Side-chain substitutions in a minibinder against a universal stress protein

The target, a nucleotide-binding UspA-family universal stress protein from Rhodobacterales (possibly one domain of it): MFDSILAPTDGSEHASRAMEVAIDLAVKYEARLMILHVEIHHGTAQEITHILRDSTIPPEIRREIDRLQNISAPIPVGGARGRRTLSPKLEQYVGEFIVKRAEDYANAAGVRKVATHITNGSPNKRIIEAAEQEKSDLLVMGTRGLGGIHGFLQGSVSQSVRSHCHCACLTIP

The starting design, a 68-residue minibinder: MPPPEFWVDITNEQQLPDAIDAALYLARRYARKSGRRAILRVPRPGRDEELEVDVSADRVRARWRRRR

Predicted structure:
Amino acid sequence: MFDSILAPTDGSEHASRAMEVAIDLAVKYEARLMILHVEIHHGTAQEITHILRDSTIPPEIRREIDRLQNISAPIPVGGARGRRTLSPKLEQYVGEFIVKRAEDYANAAGVRKVATHITNGSPNKRIIEAAEQEKSDLLVMGTRGLGGIHGFLQGSVSQSVRSHCHCACLTIP
Amino acid sequence: MPPPEFWVDITNEQQLPDAIDAALYLARRYARKSGRRAILRVPRPGRDEELEVDVSADRVRARWRRRR
């Protein structure tokens, strides 16, 4: 029976679907839930606006988002637009918003023990460290996310978890 | 449109019953809500096989298959 669930999130749509599953399982198993966010240092105005949807954005945060839309930015060749560095103020606001929204959803769904943690660095490393530190027995994550979680979730994180702990990994499509 | 695949990677055989329970619960929940099929996959640790479970609203079919 799973007792300790770790759910990383970057606020993306893929991460939100995985979080809903993690919350559903935490209720089903009466497990404790750790909501982990690894800080987003780069993004687009569109990505940040989507994360903050259905909320009242303070004017100073709106200005920081607008700075990500520098119209003099080079047009990307052959791919997605390059992400820009978030200001420290925007980074902090977004991270706090992400974990608060997930925590609120978890509490409303009836998860008995919810904790949140915001950290920075390599998402792969921080997820593994959190799983070990929390003694997680289930990791729930999406196949994609913002800024480079894509691909890690099926391969390198699963492999590292097998090497380092007794944590099962559930990947949500 | 292909059915969604739910992957559960486990680190030891002792986790297998719990992994199957979680994956089956989610696949059945998806099937009931959408009216569509779901696939769950549970790779067996230390082996080149996985459990594949095909779930719809009114049937469950399971088989072992070789991993790549």

The site combined a strand edge with a neighbouring helical surface. The binder's first strand paired with target C169 and T171 through the backbone of W7 and D9, and the D9 side chain reached target S158 and R162. The binder's first helix lay across target V21, D24, L25, K28 and Y29, and also met target M1, F2, H166 and L170. All structures and outcomes here were computed, and none was measured. Each mutant was compared with the working design, the best sequence up to that point.

1. Introduced into the binder, R to Y at position 67 gave a predicted affinity that was conserved. Binder R67, in a loop at the end of the chain, had sat near target R162, placing like charges together. The tyrosine removed that pairing but formed no lasting contact of its own. The repulsion probably cost little, and the starting sequence remained the working design.

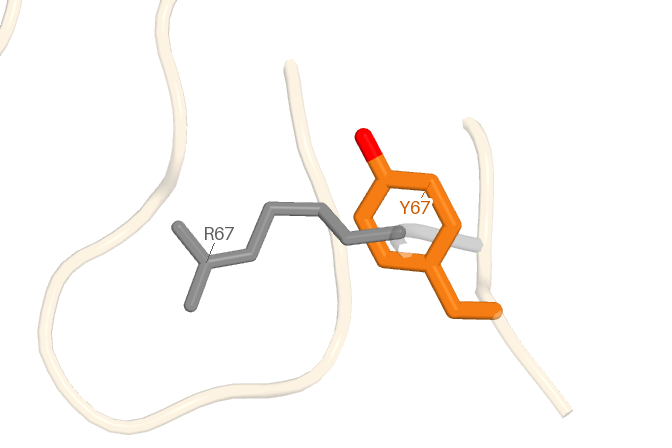
R to Y at position 67, with the old binder laid onto the new pose, the old side chain gray and the new one orange; target residues, blue in these close-ups, are too distant to be drawn. Only one of the repeated predictions is pictured each time, with dashes for its possible hydrogen bonds; only those that persist from model to model count as bonds in the text.

2. When the binder took on P to Y at position 4, its engagement with the target was predicted to be preserved. The proline, in the loop before the first strand, had only grazed target P173. The tyrosine brushed target I172 and P173, while binder F6 gained a contact with target L170. Such glancing contact apparently made little use of the larger ring, and the substitution was not kept.

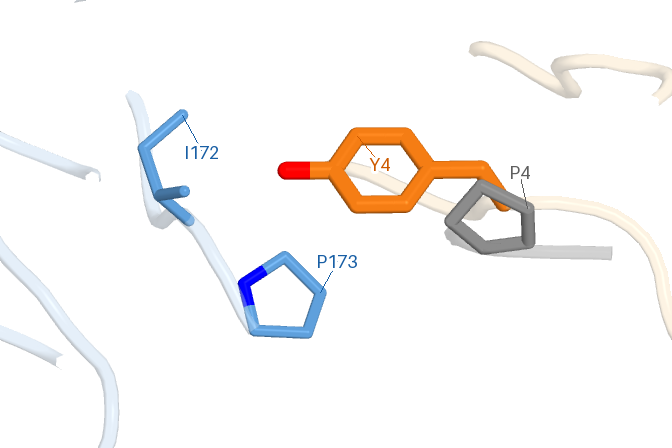
P to Y at position 4, with target I172 and P173.

3. For the mutant with D to Y at position 21, predicted affinity fell relative to the working design. Binder D21, on the first helix, had formed a salt bridge with target K28 and a hydrogen bond to target Y29. The mutant could not be placed reliably, so its contacts were unknown. Tyrosine can hydrogen-bond but has no negative charge to offer the lysine, a plausible reason for the loss. D21 was retained.

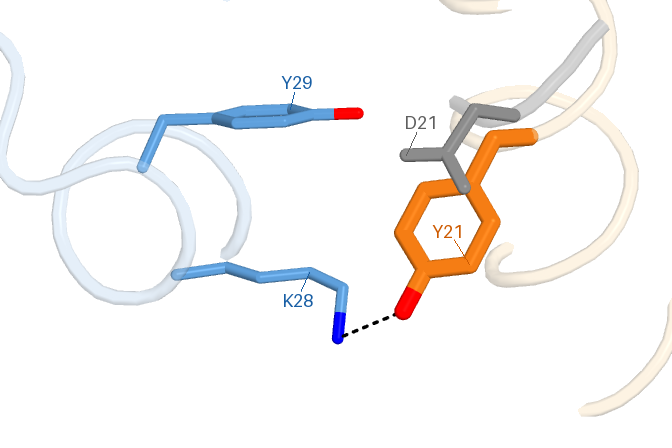
D to Y at position 21, with target K28 and Y29.

4. The mutant with D to W at position 21 was predicted to be by far the weaker binder. Again no trustworthy arrangement of the complex emerged. Like tyrosine, tryptophan gave up the charge that complemented target K28, and its greater bulk may have been harder still to fit beside target Y29. The working design was unchanged.

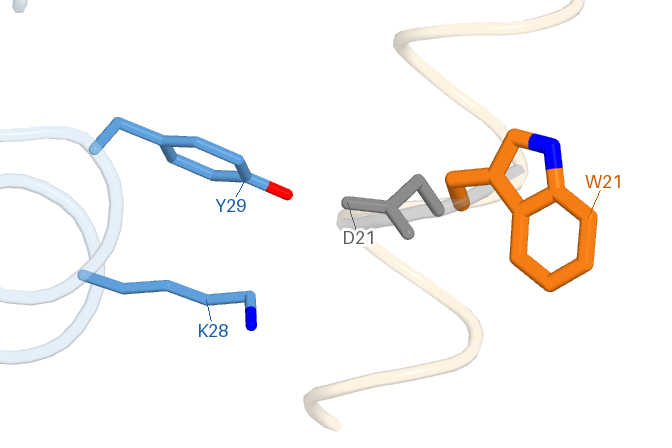
D to W at position 21, with target K28 and Y29.

5. When W to Q at position 7 was modelled, the complex was stabilized. Both residues, on the binder's first strand, made the same backbone hydrogen bond with target T171, so the contacts did not explain the gain. Strand pairing uses main-chain atoms, and a smaller polar side chain may simply have suited this edge better than a large indole. This mutant became the working design.

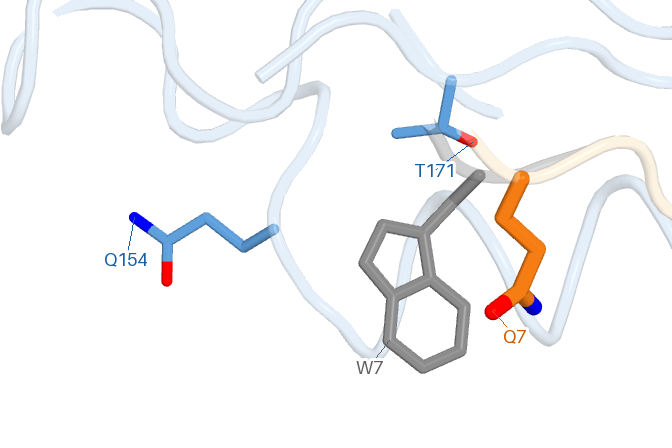
W to Q at position 7, with target Q154 and T171.

6. Substituting A to S at position 22 left the predicted affinity severely compromised. Binder A22, on the first helix, had rested against target Y29 and hydrogen-bonded to it through its own backbone. The serine mutant had no dependable binding mode. Serine adds only a hydroxyl, which suggested a snug, nonpolar spot with little tolerance for an extra polar group. Alanine stayed.

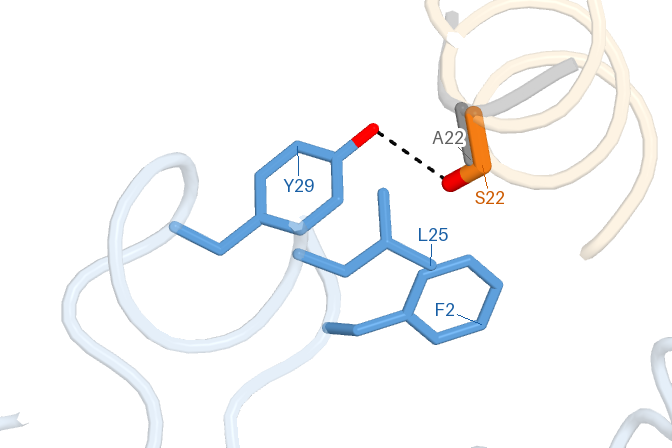
A to S at position 22, with target F2, L25 and Y29.

7. With Q to R at position 15, the binder's engagement was expected to be impaired. The glutamine, on the first helix, had hydrogen-bonded to the backbone of target H166. The arginine instead bonded to the backbone of target M1 and lay against target D137, forming a salt bridge. Binder D21 and A22 picked up contacts with target M1 and L25, respectively. However, binder F6 left target P173, binder D18 lost its bond to the target M1 backbone, and binder D21 lost its salt bridge with target K28. The new ion pair seemed not to repay this wider rearrangement, and Q15 was kept.

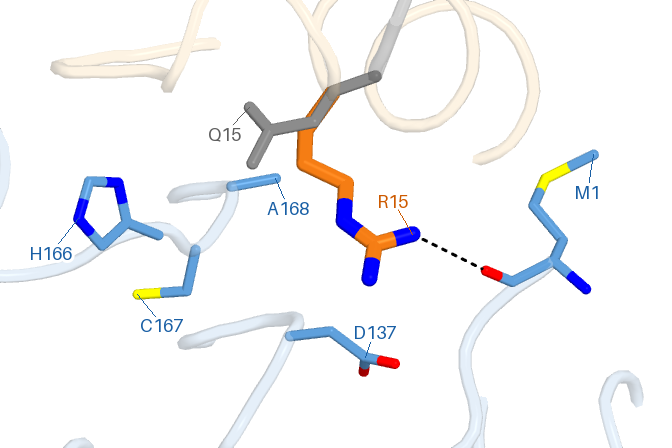
Q to R at position 15, with target M1, D137 and H166.

8. For the mutant with A to F at position 22, computed affinity fell steeply. The close fit of binder A22 against target Y29 gave way to a complex too uncertain to interpret. Since a small polar residue and a large nonpolar one had both fared badly, the simplest inference was that this position had room for little more than a methyl group. The mutant was set aside.

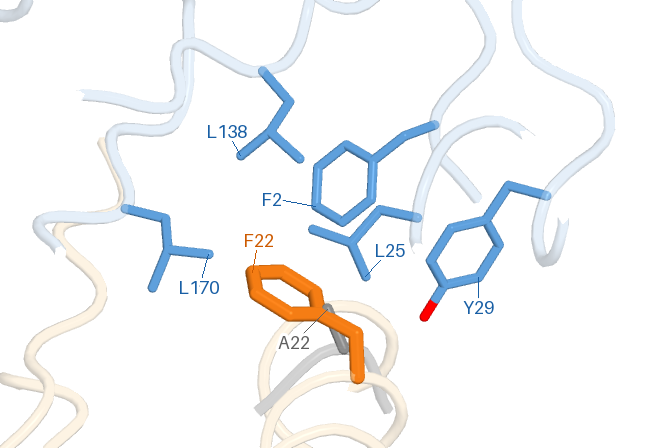
A to F at position 22, with target F2, L25, Y29, L138 and L170.

9. The mutant with Y to V at position 25 was, by prediction, a much weaker binder than the working design. Binder Y25, on the first helix, had spread over target D24, L25 and K28 and hydrogen-bonded to that aspartate. No reliable placement was found for the mutant. Valine is short, lacks a hydroxyl and is less suited to helices, so it probably could neither cover this surface nor supply the bond. Tyrosine was retained.

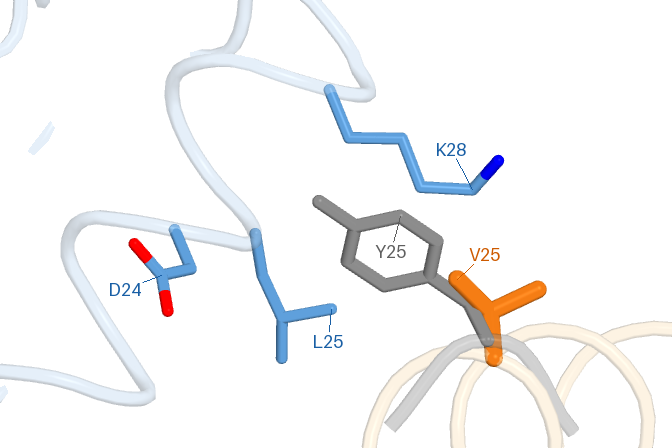
Y to V at position 25, with target D24, L25 and K28.

10. Modelling T to A at position 11 stabilized the complex. In the working design, this binder loop threonine had leaned on target H166 and hydrogen-bonded to its backbone. The alanine gave up that bond but touched both target R162 and H166. The smaller side chain may have let the loop settle against both residues, a fit apparently worth more than the hydrogen bond. A11 joined Q7 in the working design.

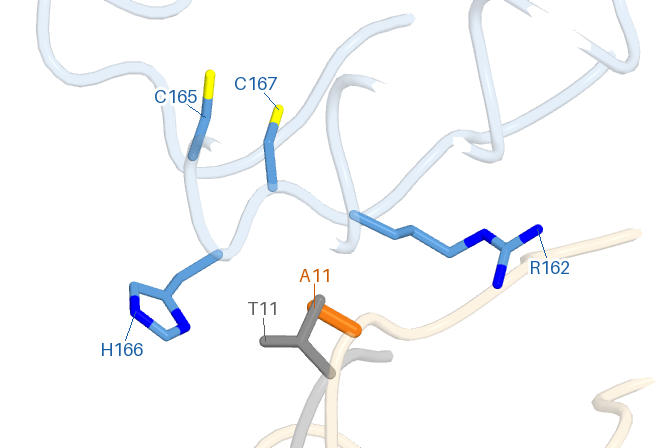
T to A at position 11, with target R162, C165, H166 and C167.

11. Introduced into the binder, K to R at position 33 conserved the predicted affinity. Neither residue, farther along the first helix, kept up any contact with the target. Exchanging one long, positive side chain for another away from the interface evidently mattered little, and lysine stayed.

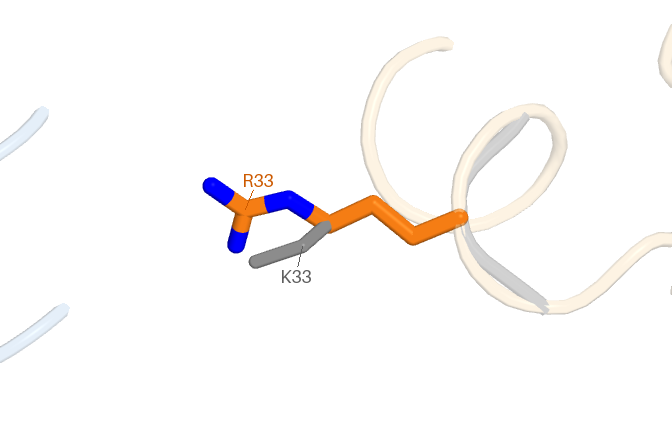
K to R at position 33, with no target residue near enough to be drawn.

12. When the binder took on Y to Q at position 25, its engagement was predicted to be greatly impaired. The tyrosine's contacts with target D24, L25 and K28 again gave way to an unresolved binding mode. Glutamine suits a helix and can donate a hydrogen bond, yet it also fared very poorly. What it and valine both lacked was the broad aromatic ring, perhaps together with a hydroxyl held at the right distance. Y25 remained.

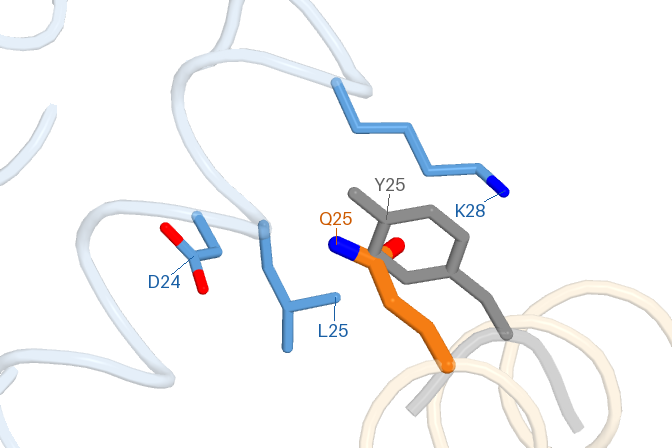
Y to Q at position 25, with target D24, L25 and K28.

13. For the mutant with D to M at position 21, predicted affinity fell. The methionine made only faint contact with target Y29, and both the hydrogen bond to that residue and the salt bridge with target K28 were gone. A flexible side chain had now lost ground as the aromatic ones had, pointing to the missing carboxylate as the shared cause. The substitution was dropped.

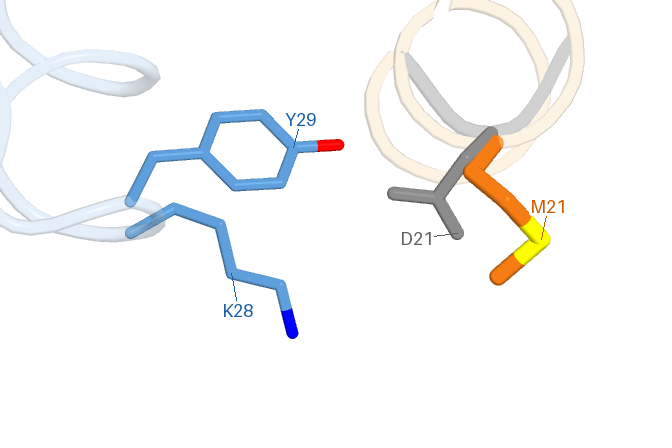
D to M at position 21, with target K28 and Y29.

14. The mutant with A to G at position 23 was predicted to be the stronger binder. Neither residue, on the first helix, had a persistent target contact. Nearby, binder R29 stopped lying closely against target D24, though their salt bridge survived. These contacts did not account for the gain, and glycine usually destabilizes a helix, so any effect was presumably indirect. G23 was carried into the working design.

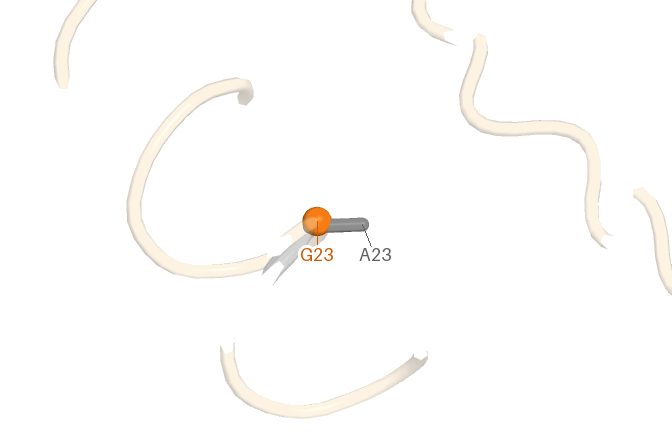
A to G at position 23, with no target residue near enough to be drawn.

15. When D to M at position 21 was modelled again, now alongside G23, the complex was destabilized. The methionine once more only skimmed target Y29, replacing the aspartate's bonds to target K28 and Y29. Binder R29 regained its close contact with target D24, which evidently did not compensate. The preference for aspartate held in both backgrounds, and the working design stood.

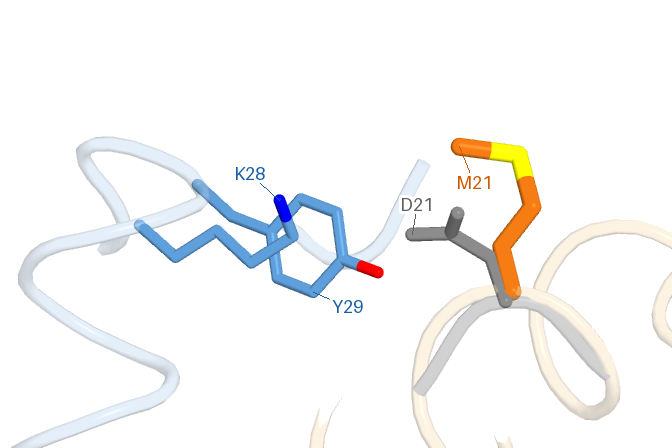
D to M at position 21 in the G23 background, with target K28 and Y29.

The best design overall carried W to Q at position 7, T to A at position 11 and A to G at position 23. It was predicted to bind far better than the start, with a confidently modelled interface.

Its sequence: MPPPEFQVDIANEQQLPDAIDAGLYLARRYARKSGRRAILRVPRPGRDEELEVDVSADRVRARWRRRR

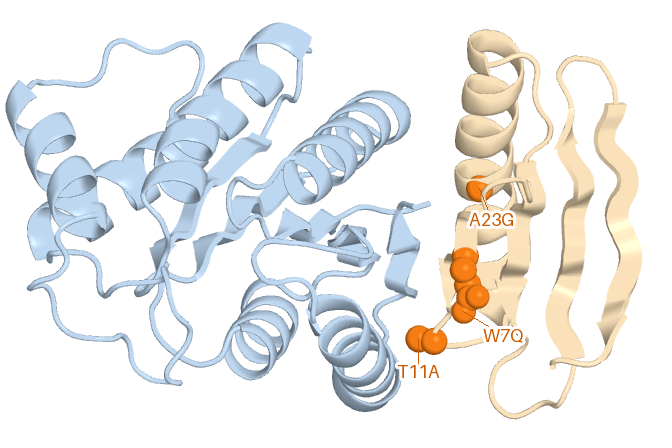
The whole final complex, with the target pale blue, the binder pale orange and the side chains that differ from the start as orange spheres.

Against this target, the predictions favored a binder helix closely matched to target D24, L25, K28 and Y29. It needed an aspartate at binder position 21 for the lysine and tyrosine, an alanine at 22 tucked against that tyrosine, and a tyrosine at 25 to cover the surface and bond to target D24. Glutamine at 15, reaching the target H166 backbone, was preferred to arginine. Binder D18 against target M1 and F2, binder L26 on target V21, L25 and L170, and binder R29 paired with target D24 completed this face, although none was varied.

Along the strand edge, the predictions favored backbone pairing of binder positions 7 and 9 with target T171 and C169, with glutamine over tryptophan at 7 and a small alanine at 11 beside target R162 and H166. Glycine at 23 was favored for unclear reasons, while the substitutions at 4, 33 and 67 made little difference. The changes to avoid, by these predictions, were removing the charge at 21, enlarging 22, giving up the ring at 25, and adding a salt bridge at the expense of contacts already in place.